Client: The target is a cupin from Pseudomonadota: MSTKALAYSQVSPEVIEKFSPPDTLVKGNPKQKVHSFYAANNANFRTGIWEGEVGAYRLEFPAGKHEFFVLKTGEVKVHSDDGSVVTISEGEACVLPGGFKGVFEITKYAAKHFVVLEQA

The starting nanobody, numbered sequentially, is: QVQLQESGGGLVQAGGSLRLSCAASGNKEDRRNMGWYRQAPGKEREFVAAILGGDSKLYADSVKGRFTISRDNAKNTVYLQMNSLKPEDTAVYYCASLVPRYWGQGTQVTVSS

Modelled complex:
């Protein structure tokens, strides 16, 4: 691992296209692209850019998984099982904390900077 | 575990209305997020509507403005009010819990032109 700062412009990210498992789909079957820019600690800390098509799917995080993101473009709504709904617009940040259960809804084609931490 | 039973399907003329019911029993936390899906012959099962915790609602674009999802917690029942029905709404309609996922057995809705 480099001990220098890494600007994303200096990284050629691996890009993976994926779909959520069928039993998690709520609306549509949105294709996702993950641009992986950095990973450390056996991939338990990772950052990149995610893109997603319009649709909605279930998210369930184990207690040790946390995600921070800033929306670059588009719009998403995060529906928590406790009943709260937040709308995240371009430029806004959101945290999906450990143990999060809910529905991630993409209302406009979206891109986000993300950071994921997973702890045992 | 959650057990789900749909009712209220049938034959209706285009432009008509039907109300589907889904009686739900079992673990209350597992019934917090509920939805309706449908499957026409030869097609994949598709999302119709969902009612989530706090009664927030999602709809497929094809049914927005025509269908309304609701629930009555005293009766442990979720409803789908379907207005302005079209022949393309013909399908087996399934009630589902979303998190965790359980399915009902389905009820047929047939819309004649």
């Amino acid at each position: 691992m480099s001990t220098k700062a890494l600007a994303y412009s200096q990284v050629s990210p691996e890009v993976i296209e994926k779909f959520s498992p069928p039993d998690t789909l709520v609306k549509g079957n949105p294709k996702q692209k993950v641009h992986s820019f950095y990973a450390a600690n056996n991939a338990n800390f990772r950052t990149g850019i995610w893109e997603g098509e319009v649709g909605a799917y279930r998210l369930e995080f184990p207690a040790g998984k946390h995600e921070f993101f800033v929306l670059k473009t588009g719009e998403v709504k995060v529906h928590s099982d406790d009943g709260s709904v937040v709308t995240i617009s371009e430029g806004e940040a959101c945290v999906l904390p450990g143990g999060f259960k809910g529905v991630f809804e993409i209302t406009k084609y979206a891109a986000k900077h993300f950071v994921v931490l997973e702890q045992a | 575990q959650v057990q789900l039973q749909e009712s209220g399907g049938g034959l209706v003329q285009a432009g008509g209305s039907l109300r589907l019911s889904c009686a739900a029993s079992g673990n209350k936390e597992d019934r917090r997020n509920m939805g309706w899906y449908r499957q026409a012959p030869g097609k994949e099962r598709e999302f119709v509507a969902a009612i989530l915790g706090g009664d927030s609602k999602l709809y497929a674009d094809s049914v927005k403005g025509r269908f309304t999802i609701s629930r009555d917690n005293a009766k442990n029942t979720v409803y789908l009010q379907m207005n302005s029905l079209k022949p393309e709404d013909t399908a087996v309609y399934y009630c589902a819990s979303l998190v965790p996922r359980y399915w009902g057995q389905g009820t047929q809705v047939t819309v004649s032109s």

Consultant: All structures and changes in binding discussed here are predictions, not measurements.

Client: The first round is N33M in CDR1, where the asparagine only grazes the target's D81. How well does this variant bind?

Consultant: Probably far better than before. M33 rests against the target's R58 and V103, suggesting that a longer, nonpolar side chain reaches surface that asparagine misses. Although the binder's D61 loses its salt bridge to the target's K27, this becomes the template.

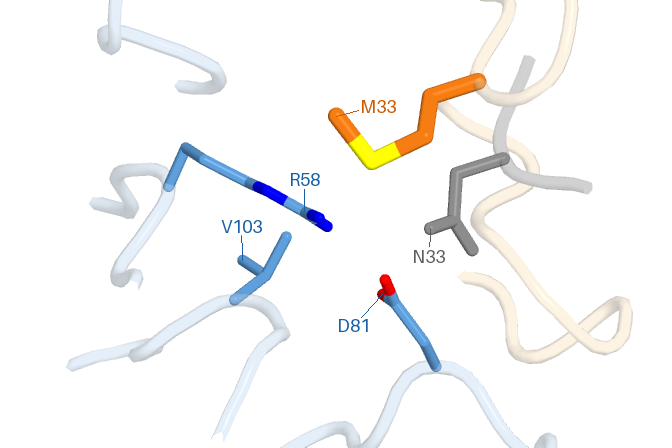
N33M beside the target's R58, D81 and V103, with the old side chain gray, the new one orange and target residues blue. In every panel, a dashed line is a polar contact in that particular model; some don't hold up in repeat predictions, and the text doesn't count them.

Client: Next is R32K/S56T. In CDR1, R32 pairs with the target's D81 but lies near its positive R58; in CDR2, S56 hydrogen-bonds to the target's H79. Does binding go down?

Consultant: No, it is predicted to go up, and both changes enter the template. The binder shifts, setting K32 against the target's D82 and G83 and T56 against H79, while the CDR2 backbone gains hydrogen bonds. Less charge repulsion and closer packing may both help, but this round cannot separate them.

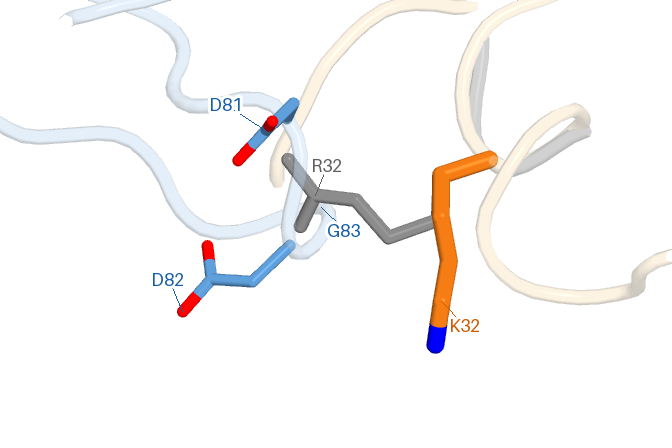
R32K near the target's D81, D82 and G83, with the old binder laid onto the new pose.

Client: G53 in CDR2 hydrogen-bonds to the target's H79 through its backbone. Is the effect of G53N on affinity positive, negative or null?

Consultant: Positive, by prediction, so it joins the template. N53 keeps that bond, nestles against the target's H79, G83, S84 and V85, and hydrogen-bonds to the backbone of S80 and S84. Its small amide seems to satisfy polar groups that glycine cannot reach.

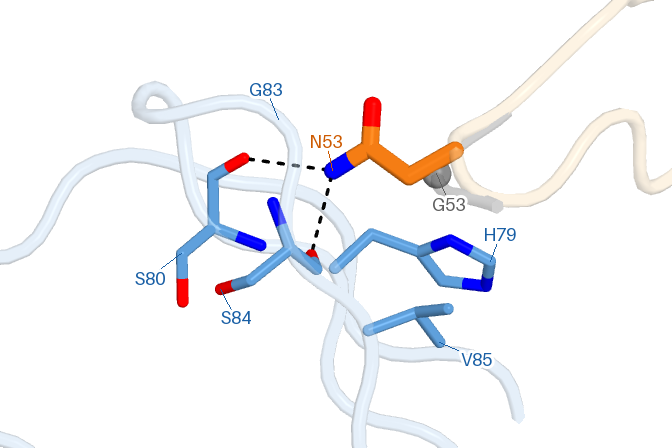
G53N among the target's H79, S80, G83, S84 and V85.

Client: The binder's R101, in CDR3, hydrogen-bonds to the target's D23 backbone and lies against its like-charged R58. Does R101F make a weaker binder?

Consultant: Not weaker, just about equivalent in the model, so the template stays. F101 still leans on R58. Losing the hydrogen bond may cancel the benefit of removing the repulsion.

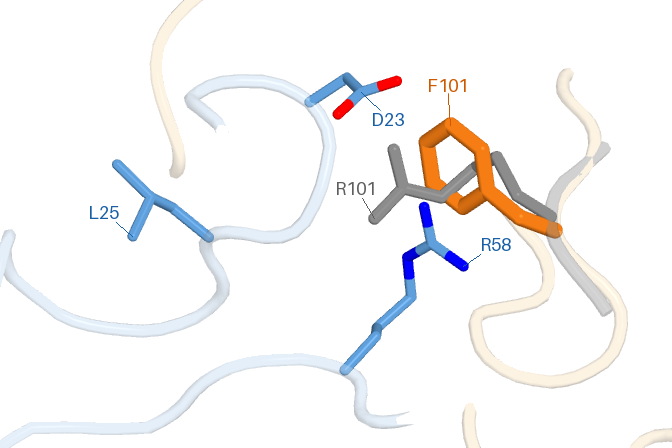
R101F near the target's D23, L25 and R58.

Client: L52 in CDR2 sits on the target's H79 and V103. L98 in CDR3 touches the target's V26, and its backbone hydrogen-bonds to R58. What happens to affinity with L52V/L98Y?

Consultant: Predicted affinity falls sharply, and no reliable complex emerges. Valine may be too short or tyrosine too bulky; either could be responsible.

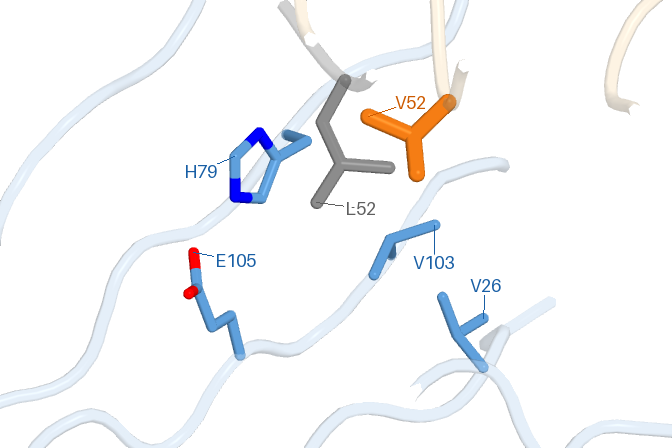
L52V with the target's V26, H79, V103 and E105.

Client: A50 in CDR2 just brushes the target's V26, and L52 contacts H79 and V103. Does the A50S/L52F variant lose affinity?

Consultant: Yes, a large loss is expected, and its placement is uncertain. The aromatic ring might crowd the leucine's site, though the added serine hydroxyl could also matter.

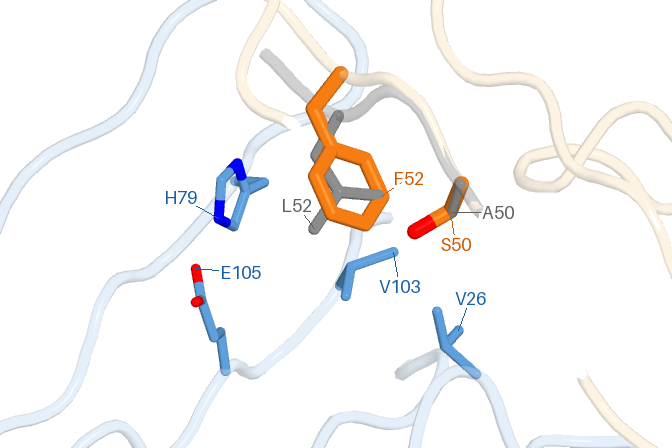
A50S/L52F laid onto the template's pose, near the target's V26, H79, V103 and E105.

Client: The binder's T56 rests on the target's H79. After the reversion T56S, how well does it bind?

Consultant: Probably less well. Serine regains its hydrogen bond to H79, but the binder shifts, its K32 leaving the target's D82 and its M33 leaving H79. Threonine's methyl group apparently helps hold the better arrangement, so T56 stays.

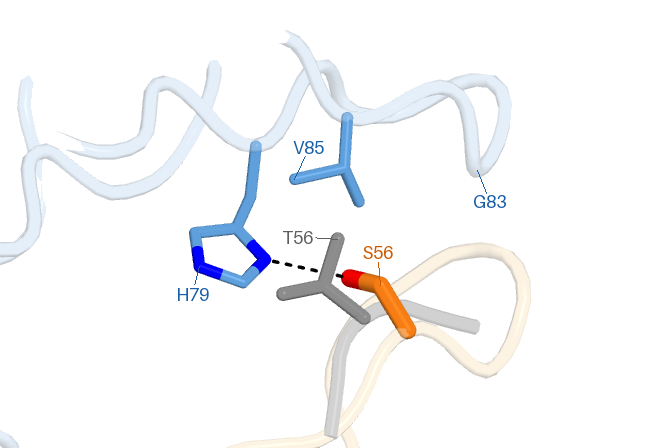
T56S near the target's H79, G83 and V85, with the old binder laid onto the new pose.

Client: With L52I alone, replacing the leucine that meets the target's H79 and V103, does binding go down?

Consultant: Yes, steeply, according to the prediction. I52 touches H79 but misses V103, and the binder's M33, N53 and T56 each lose an interaction with H79. Isoleucine is the same size but branches nearer the backbone, so shape seems to matter for seating the neighbors too.

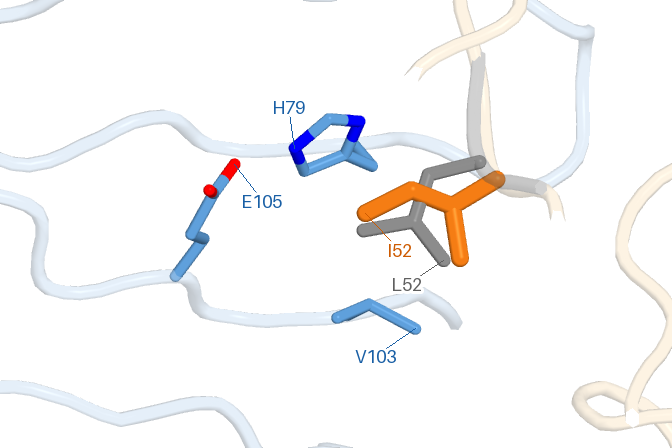
L52I beside the target's H79, V103 and E105.

Client: In the template, M33 lies on the target's H79 and V103, and L98 on its V26. Is the effect of M33E/L98F positive, negative or null?

Consultant: Strongly negative in the model, with no dependable binding geometry. Glutamate would bring charge to a largely nonpolar contact and phenylalanine would add bulk, but their effects cannot be told apart.

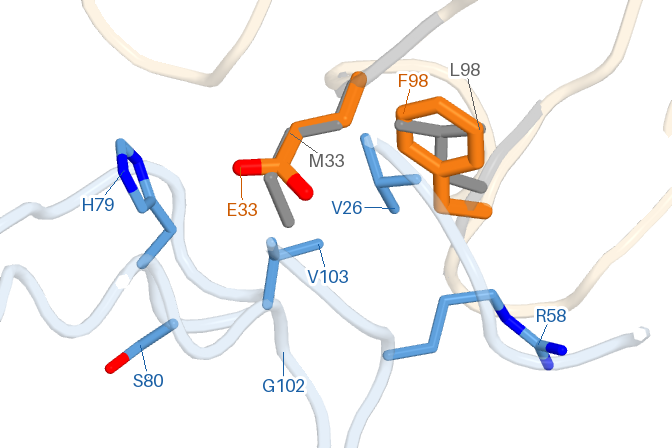
M33E/L98F laid onto the template's pose, near the target's V26, R58, H79 and V103.

Client: Might L52N, which puts an amide in place of the leucine on the target's H79 and V103, weaken the binder?

Consultant: Yes, it is predicted to be much weaker, without a convincing pose. Asparagine branches like leucine but is polar, so this site probably needs a hydrophobic surface as well as the shape.

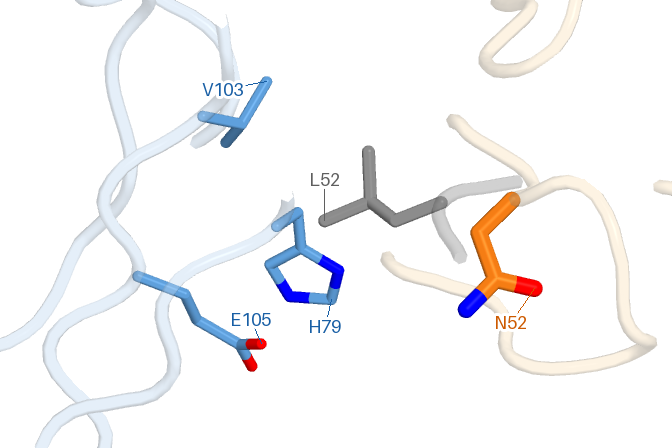
L52N laid onto the template's pose, near the target's H79, V103 and E105.

Client: L52Y/N53I replaces both that leucine and the asparagine bonded to the target's S80 and S84 backbone. What happens to affinity?

Consultant: Computed affinity falls a long way, and the complex is poorly defined. Isoleucine cannot make those side-chain hydrogen bonds, but replacing L52 could explain the result by itself.

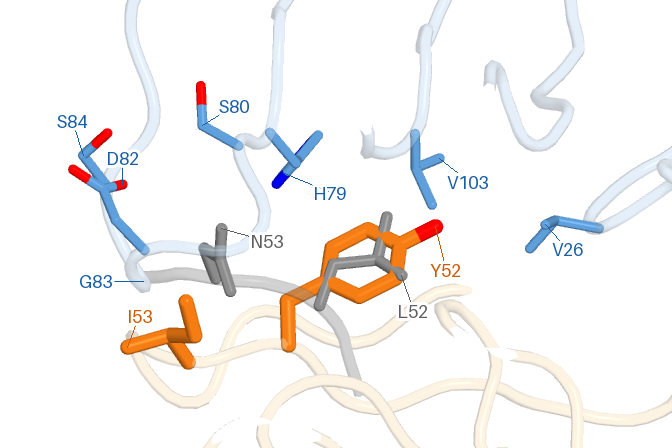
L52Y/N53I laid onto the template's pose, near the target's H79, S80, S84 and V103.

Client: Does M33P, replacing the methionine on the target's H79 and V103, lose affinity?

Consultant: Yes, a loss is predicted. P33 merely skims the target's R58, the binder moves, and its K32 lets go of D82. Like the original asparagine, proline probably lacks methionine's reach.

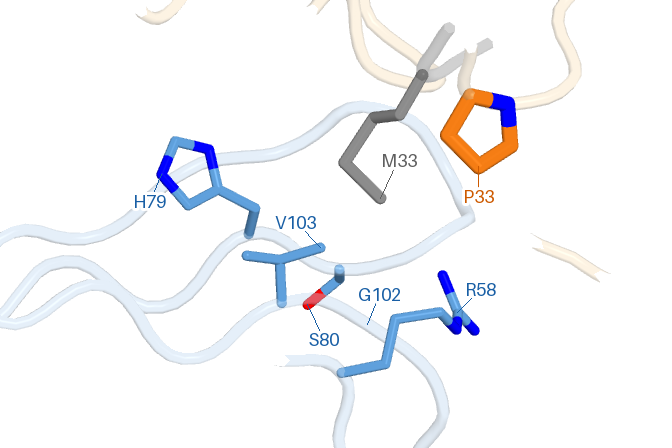
M33P near the target's R58, H79 and V103.

Client: N53 bonds to the target's S80 and S84 backbone, and L98 contacts its V26 and R58. After N53D/L98D, how well does the nanobody bind?

Consultant: Probably far less well, and no trustworthy pose appears. D53 would lose the amide's hydrogen-bond donor and bring negative charge near the target's D81 and D82, while D98 would give up nonpolar packing. Either might be the cause.

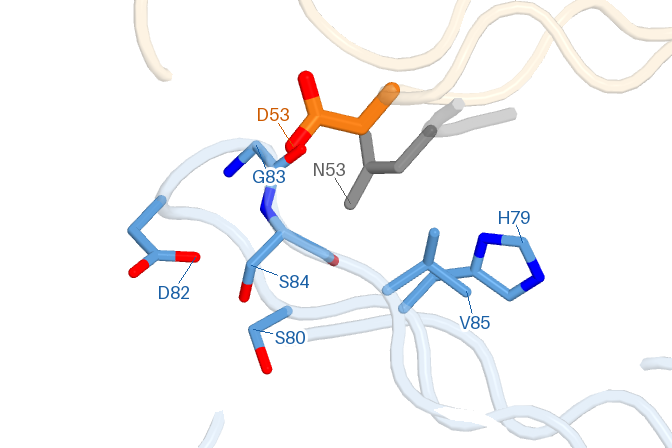
N53D laid onto the template's pose, near the target's H79, S80, D82 and S84.

Client: N53Y/L58Q changes that same asparagine and the binder's L58, a CDR2 residue lying along the target's K27. Does binding go down?

Consultant: Yes, a large drop is predicted, with the binder's position in doubt. Tyrosine may not fit the asparagine's niche, and glutamine may pack less well on the lysine. Neither is isolated here.

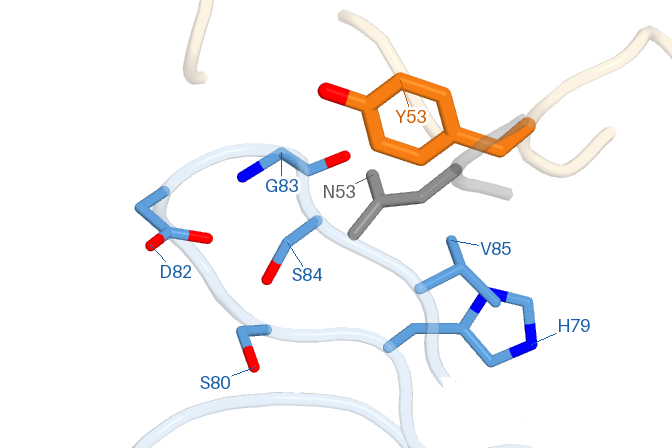
N53Y among the target's H79, S80, G83, S84 and V85.

Client: Is the effect of L58R, replacing only the leucine against the target's K27, positive, negative or null?

Consultant: Very negative, as modelled, and no credible complex forms. Leucine presumably suits the lysine's hydrocarbon stem, whereas arginine would set one positive charge beside another.

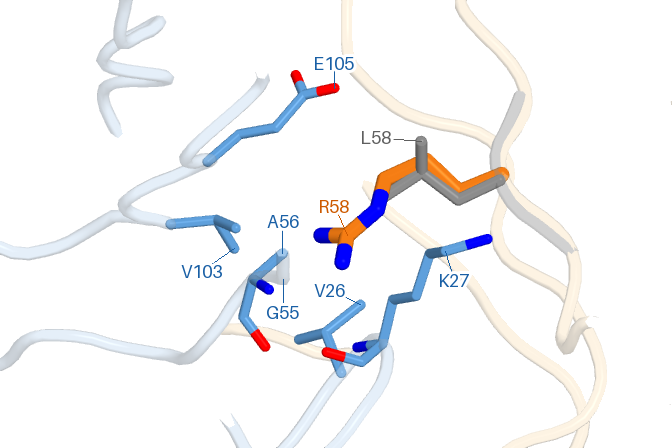
L58R laid onto the template's pose, near the target's V26, K27 and E105.

Client: L98 touches the target's V26 and bonds through its backbone to R58. Does L98N make a weaker binder?

Consultant: Yes, weaker by prediction. N98 hydrogen-bonds to R58 but no longer packs against V26, and the binder's V99 moves onto V26, away from the target's K101 and G102. The polar contact apparently cannot repay the lost leucine fit.

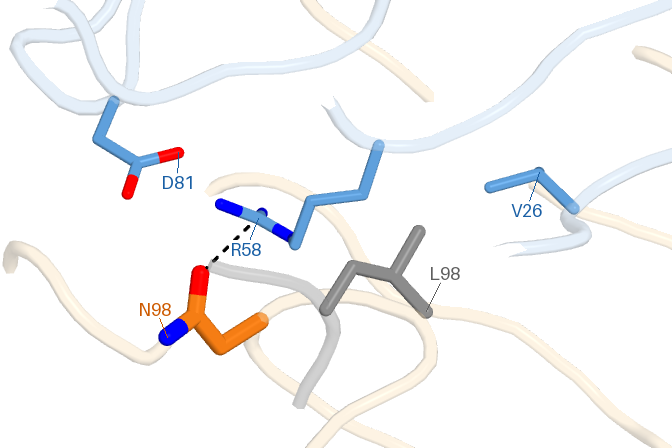
L98N near the target's V26, R58 and D81.

Client: Which design comes out best overall?

Consultant: The template carrying R32K/N33M/G53N/S56T, with a confidently modelled interface and far better predicted binding than the start.

Its sequence is: QVQLQESGGGLVQAGGSLRLSCAASGNKEDRKMMGWYRQAPGKEREFVAAILNGDTKLYADSVKGRFTISRDNAKNTVYLQMNSLKPEDTAVYYCASLVPRYWGQGTQVTVSS

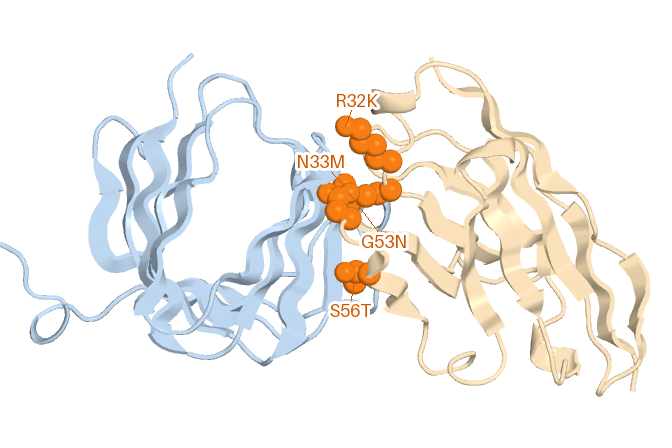
The final complex, with the target pale blue, the binder pale orange and the changed side chains as orange spheres.

Client: What does this target want from a binder?

Consultant: The predictions favor close packing over the target's H79 and V103, using a long nonpolar methionine at binder position 33, leucine specifically at 52, and threonine over serine at 56. Beside them, a small neutral amide at 53 hydrogen-bonds to the target's S80 and S84 backbone. K32 contacts the target's D82, though its own contribution is never isolated.

They also favor leucines at binder positions 58 and 98, against the target's K27 and V26 respectively, in a patch where framework residues Y37, F47 and D61 also make contact. Binder position 101 accepts arginine or phenylalanine.

They argue against altered branching or polarity at 52, short side chains at 33, positive charge at 58, and trading packing for a hydrogen bond at 56 or 98. Aromatic rings at 52, 53 and 98 and acidic residues at 33, 53 and 98 also look unfavorable, but that evidence comes only from paired changes.